# Exploring a minibinder against translation initiation factor IF-1

The target is translation initiation factor IF-1.

Target sequence: MPHASPSGVAEPLIGRVIEPLPDSLYRVELDDGHRVLCHPAGKARLQAVRILPGDRVQVELSAADPGRGRILQRLA

Starting binder sequence: SLNELLAEILLAEMEKAVKEFDKMADDFLSGKAKKTKKNFNKVQMKQFDIYDLTFDIGGYGNPKLIAKAAKLLDRVRKKFHKVNKYYNQ

Backbone model:
């Protein structure tokens, strides 16, 4: 990850896609039970049409809004 | 500091992206840009760019810049909601 991370490294989290939402978002349930609204980012933008309910995803949470995240990639 | 400079650079990029988003969204909503999946996707991808900039700004922890980015993002979200409703009718 060249030079992208500011201070306060956000550990990537694992979750499962619950459902697609309007406005190109996804509801994701993290392994700890938290639910967040995510947009696709990085590799997930290229995979966006193939992100389905039940898919395991890597998520980064927003430092500024704990109810928001972004899907970094689909795992399986 | 370097972190403050980097966060300010990202906010400037976000302001530029918001202006571009506003023009694309307005052109789509008014009919200047044809109501097609291609043109809708362009607006959607610009929204994702702005979400990513907001995430990156948030990581620097500057309350003033975070608040400004949140205000810009809220405006973008509200307009994209209109774009989405228009496209899906």
């Amino acid at each position: 990850m060249p030079h992208a991370s500011p201070s306060g490294v956000a550990e990537p989290l694992i979750g499962r896609v619950i459902e697609p939402l309007p406005d190109s978002l996804y509801r994701v349930e993290l392994d700890d039970g938290h639910r967040v609204l995510c947009h696709p980012a990085g590799k997930a933008r290229l995979q966006a049409v193939r992100i389905l309910p039940g898919d395991r995803v890597q998520v980064e949470l927003s430092a500024a809004d704990p109810g928001r995240g972004r899907i970094l990639q689909r795992l399986a | 500091s370097l972190n403050e400079l980097l966060a300010e650079i990202l906010l400037a990029e976000m302001e530029k992206a918001v202006k571009e988003f506003d023009k694309m969204a307005d052109d789509f909503l008014s009919g200047k840009a044809k109501k097609t999946k291609k043109n809708f996707n362009k607006v959607q991808m610009k929204q994702f760019d702005i979400y990513d900039l907001t995430f990156d700004i948030g990581g620097y922890g500057n309350p003033k810049l975070i608040a400004k980015a949140a205000k810009l993002l809220d405006r973008v979200r509200k307009k994209f909601h209109k774009v989405n409703k228009y496209y899906n009718q």

Every structure and binding effect described here is computed, not measured.

## Candidate 1: G59M

Does G59M represent an improvement in predicted binding?

Result: No, a regression. Binder Gly59, in helix 2, only grazes target Pro6, Ser7 and Ala63, and with methionine the binder cannot be placed reliably. There may be little room for a long side chain. The starting design remains the reference, the best so far.

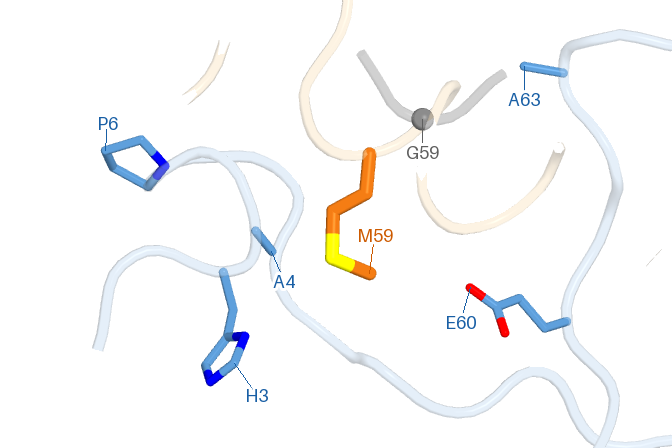
G59M near target Pro6, Glu60 and Ala63, with the old side chain gray, the new one orange and target residues blue. These views use one predicted model apiece and draw its polar contacts as dashes; a bond that most other predictions lack is treated as absent in the text.

## Candidate 2: D52Q

Is the D52Q variant predicted to bind more tightly than the reference?

Result: No, far more weakly. Binder Asp52, in helix 2, hydrogen-bonds to target His39 and forms salt bridges with target Arg45 and Arg70. Glutamine yields no dependable pose, probably because a neutral amide cannot replace the charge between two arginines. Asp52 stays.

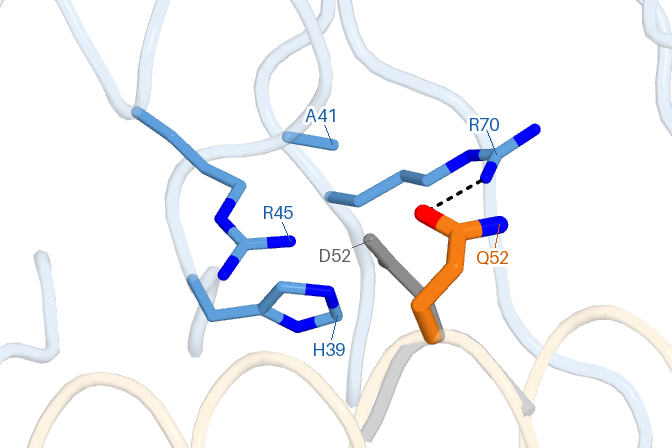
D52Q with target His39, Arg45 and Arg70.

## Candidate 3: D52Y

How does D52Y alter the way the binder recognises the target?

Result: Predicted recognition worsens sharply, and no clear binding arrangement emerges. Tyrosine removes the charge that pairs with the target's arginines and adds a ring that may crowd them. The reference stands.

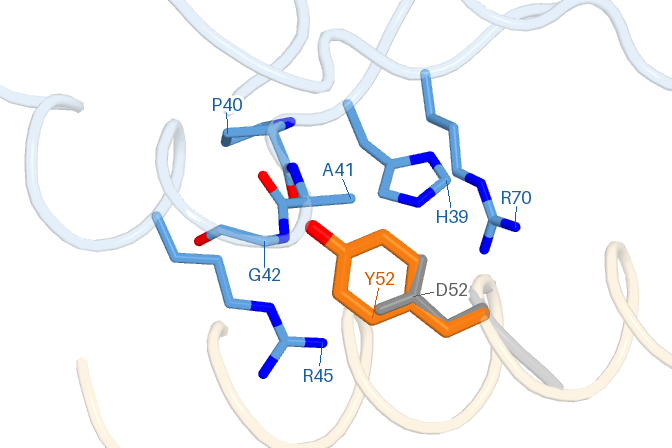
D52Y laid onto the reference pose, with target His39, Arg45 and Arg70.

## Candidate 4: F48Y

Does F48Y improve modelled binding?

Result: Yes, an improvement. Binder Phe48, in helix 2, rests against target Ser24, His39, Pro40 and Arg45, with a backbone hydrogen bond to the last. Tyrosine keeps the first three contacts and adds a hydrogen bond to the Ser24 backbone, a plausible source of the gain. F48Y enters the reference.

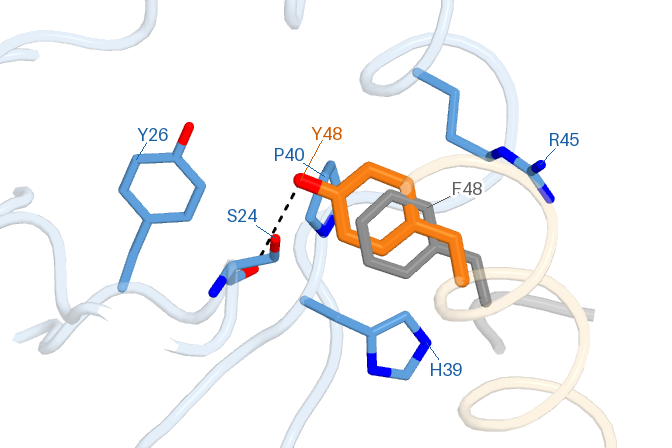
F48Y with target Ser24, His39, Pro40 and Arg45.

## Candidate 5: Q47R

Is the Q47R variant expected to bind more tightly than the reference?

Result: No; predicted binding is much weaker. Binder Gln47, in helix 2, hydrogen-bonds to the backbone of target Asp23. With arginine the pose becomes uncertain; perhaps the longer, charged side chain cannot fit where the amide does. Gln47 stays.

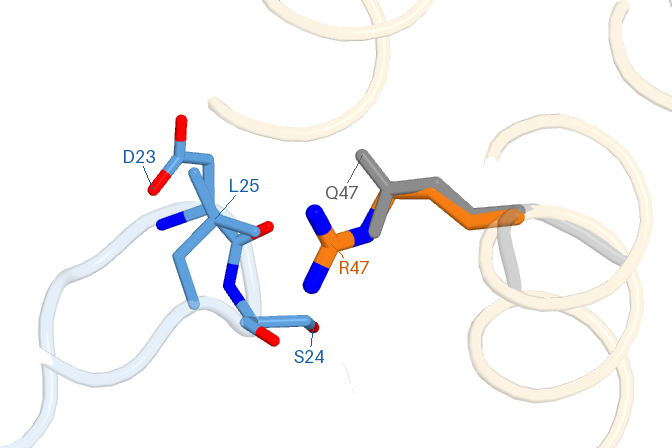
Q47R laid onto the reference pose, with target Asp23, Ser24 and Leu25.

## Candidate 6: D49G and R77D

How do D49G and R77D together alter recognition?

Result: Computed recognition worsens. In binder helix 2, Gly49 gives up a salt bridge with target Arg45. In helix 3, Asp77 gives up one with target Asp23 and finds no lasting partner. Binder Tyr48 gains packing against target Arg45, while binder Met45 loses its backbone hydrogen bond to that arginine. The missing bridges may explain the decline, but neither mutation is tested alone. Neither is kept.

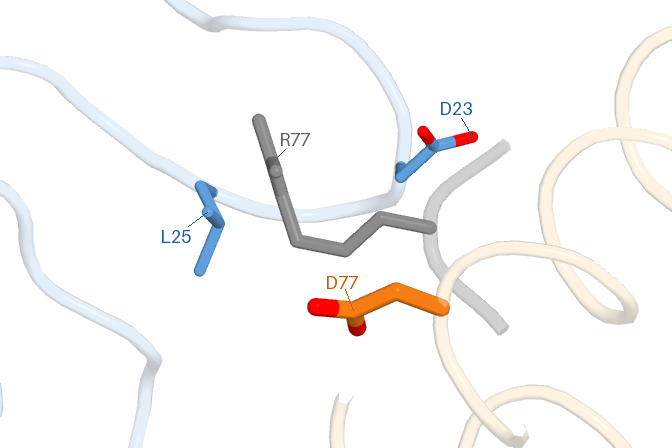
R77D with target Asp23 and Leu25.

## Candidate 7: R77E

Does R77E represent an improvement in predicted binding?

Result: No; it is neither better nor worse. Binder Arg77 pairs with target Asp23 but lies near the like charge of target Arg68. Glutamate pairs with Arg68 instead, and binder Tyr48 gains packing against target Arg45. Trading one salt bridge for another apparently balances out, and Arg77 stays.

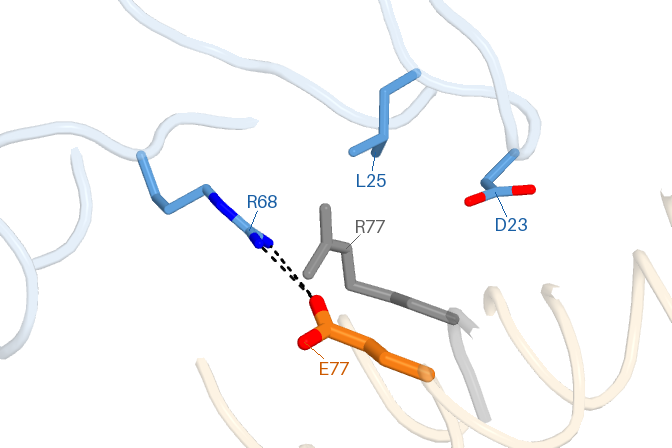
R77E with target Asp23, Leu25 and Arg68.

## Candidate 8: F55Y

Is the F55Y variant predicted to bind more tightly than the reference?

Result: No, far more weakly. Binder Phe55, in helix 2, nestles against target Glu60, Leu61, Ser62, Gly69 and Arg70. Tyrosine leaves no trustworthy pose, suggesting that its hydroxyl finds neither room nor a partner there. The reference is unchanged.

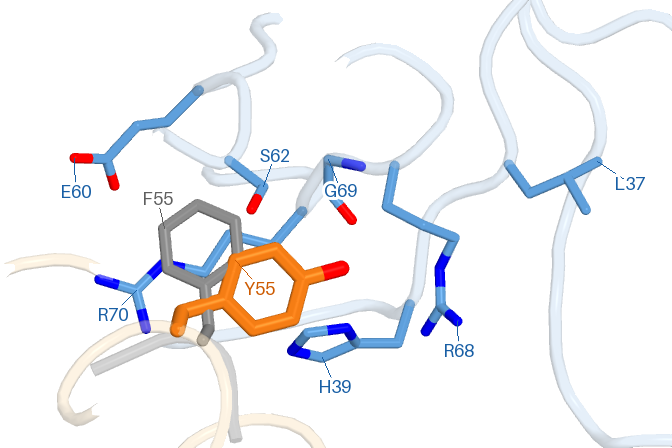
F55Y laid onto the reference pose, with target Glu60, Ser62, Gly69 and Arg70.

## Candidate 9: Y48V

How does Y48V alter recognition of the target?

Result: Modelled recognition is essentially unchanged. Of the tyrosine's contacts, valine keeps only target Pro40. Binder Gln44 also loses its hold on target Ser24. Meanwhile, binder Met45 trades its backbone hydrogen bond to target Arg45 for packing, and binder Asp52 settles against target His39. The new packing may compensate, so the tyrosine's hydrogen bond appears dispensable. Tyr48 stays.

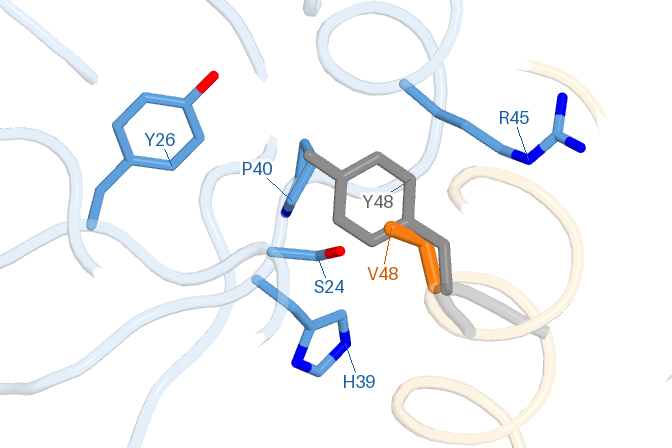
Y48V with target Ser24, His39, Pro40 and Arg45.

## Candidate 10: D52W

Does D52W improve computed binding?

Result: No, a large regression, with no reliable placement of the binder. Like glutamine and tyrosine, tryptophan cannot form salt bridges with target Arg45 and Arg70. Similar outcomes from such different sizes point to lost charge as the shared cause. Binder Asp52 stays.

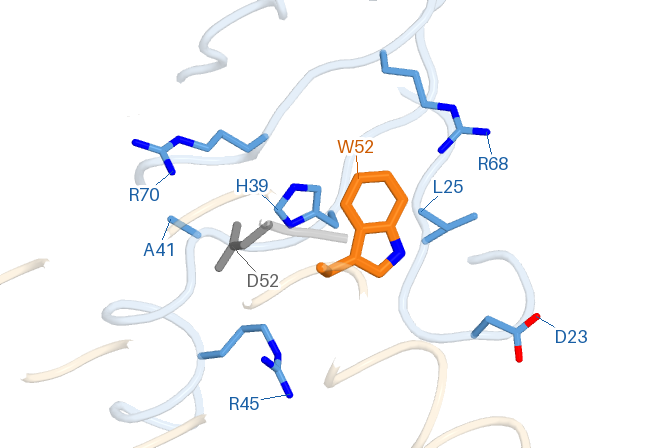
D52W with target His39, Arg45 and Arg70.

## Candidate 11: F55M

Is the F55M variant expected to bind more tightly than the reference?

Result: Yes, predicted binding is tighter. Methionine keeps the packing against target Glu60, Ser62, Gly69 and Arg70, though not Leu61. The backbone hydrogen bond to target Arg45 passes from binder Met45 to binder Tyr48. A nonpolar chain may fit this surface more comfortably than an aromatic ring. F55M is carried forward.

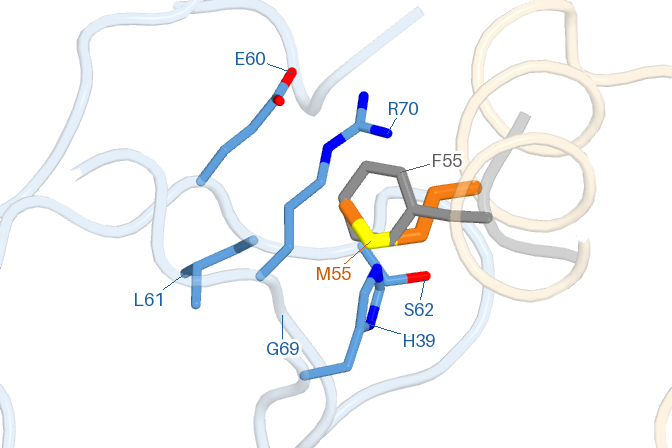
F55M with target Glu60, Leu61, Ser62, Gly69 and Arg70.

## Candidate 12: Y48H

How does Y48H alter recognition?

Result: Predicted recognition worsens greatly. Binder Tyr48 lies against target Ser24, His39, Pro40 and Arg45, whereas histidine gives no convincing pose. Since valine is tolerated, smaller size is an unlikely explanation; histidine may be too polar for this patch. Tyr48 stays.

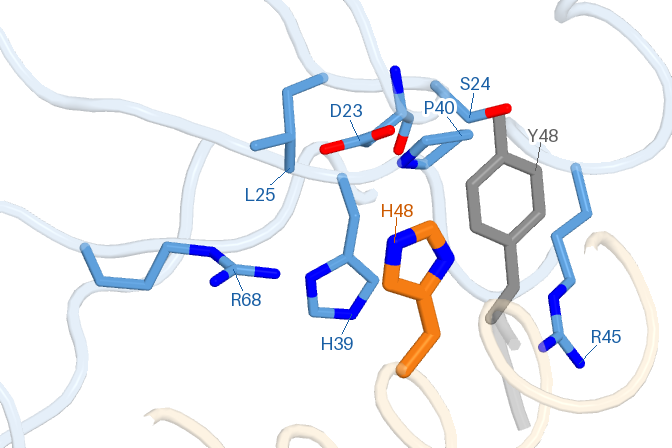
Y48H with target Ser24, His39, Pro40 and Arg45.

## Candidate 13: Y51M and R77M

Do Y51M and R77M together improve modelled binding?

Result: Yes, an improvement. In binder helix 2, Met51 packs against target Leu25 and His39, as tyrosine does. Binder Arg77 has no persistent contact in this reference, and Met77 just brushes target Leu25 and Arg68. Flexible nonpolar chains may suit the surroundings of Leu25, but the contacts change little and neither mutation can take the credit alone. Both enter the reference.

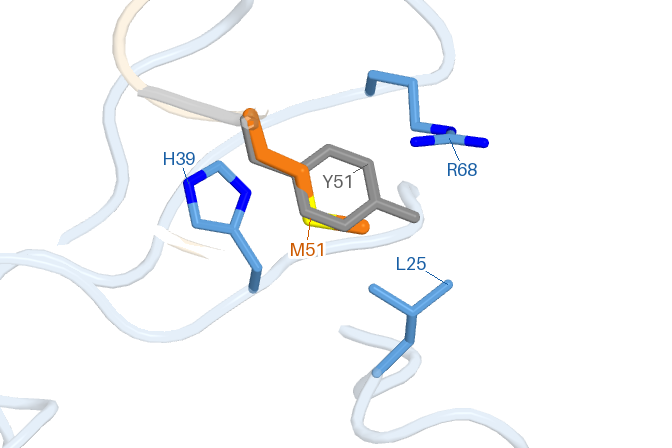
Y51M with target Leu25, His39 and Arg68.

## Candidate 14: I9K

Is the I9K variant predicted to bind more tightly than the reference?

Result: No, about equally. Binder position 9 lies in helix 1, where neither isoleucine nor lysine makes sustained contact with the target, which probably explains the indifference. Ile9 stays.

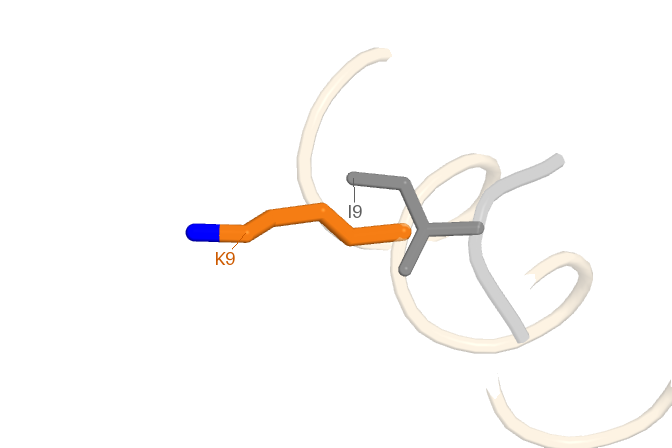
I9K, with no target residue near enough to be drawn.

## Candidate 15: M55I

How does M55I alter recognition of the target?

Result: Computed recognition is about the same. Isoleucine loses contact with target Glu60 but retains Ser62, Gly69 and Arg70. This surface seems to accept either a branched or an unbranched nonpolar chain. Binder Met55 stays.

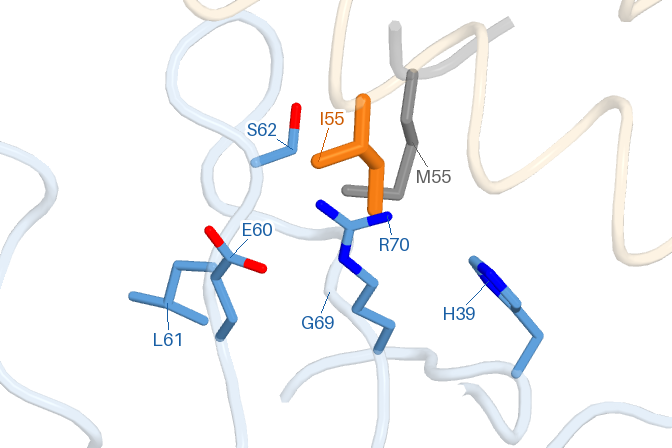
M55I with target Glu60, Ser62, Gly69 and Arg70.

## Candidate 16: Q44L

Does Q44L represent an improvement in predicted binding?

Result: Yes, an improvement. Binder Gln44, in helix 2, both hydrogen-bonds to and rests against target Ser24; leucine keeps only the packing. Binder Met55 gains contact with target Leu61, while binder Tyr48 loses its packing against Ser24. These contacts do not clearly explain the gain, though leucine favors helices and is easier to bury than an amide. Q44L is kept.

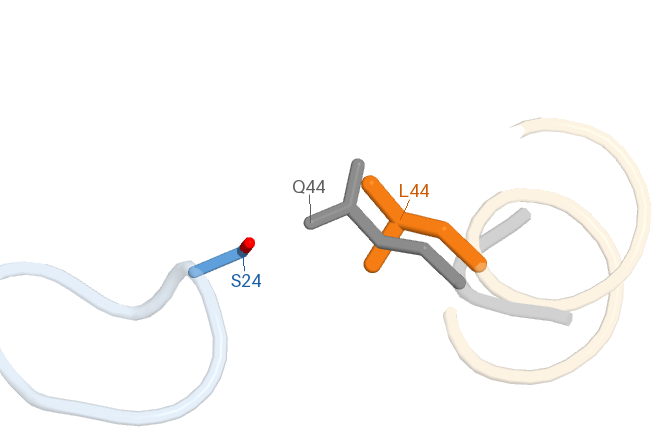
Q44L with target Ser24.

## The design with Q44L, F48Y, Y51M, F55M and R77M

Candidate 16 is the best overall. Its predicted binding is far better than that of the starting design, and its interface is modelled with confidence.

Final binder sequence: SLNELLAEILLAEMEKAVKEFDKMADDFLSGKAKKTKKNFNKVLMKQYDIMDLTMDIGGYGNPKLIAKAAKLLDRVMKKFHKVNKYYNQ

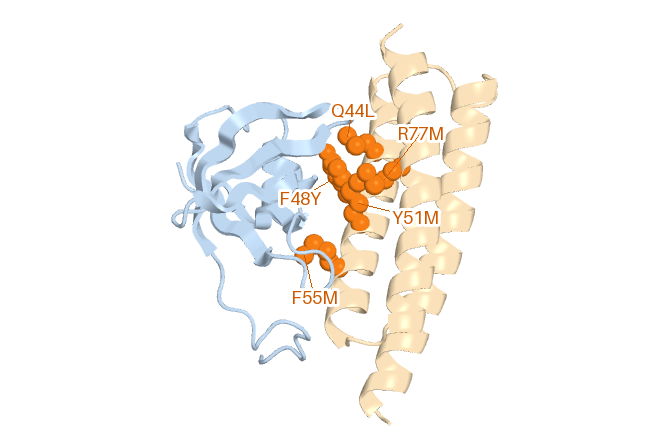
The final complex, with the target pale blue, the binder pale orange and the side chains that differ from the start as orange spheres.

## What does this target want from a binder?

The predictions favor an interface carried by binder helix 2, with acidic side chains facing the target's arginines. Binder Asp52 appears central, engaging target His39, Arg45 and Arg70, while binder Asp49 and Asp56 add salt bridges to Arg45 and Arg70 respectively.

Around these charges, they favor largely nonpolar binder residues: leucine at 44 against target Ser24, tyrosine or valine at 48 against target Pro40, and methionine or isoleucine at 55 against target Ser62, Gly69 and Arg70. Methionines at binder positions 51 and 77 are supported only as a pair. In binder helix 3, Ile66 meets target Ala64, and Phe80, His81 and Asn84 gather around target Asp23, though no candidate tests them.

The predictions argue against neutral replacements for binder Asp52, arginine at 47, histidine at 48, tyrosine at 55, methionine at 59, and D49G combined with R77D.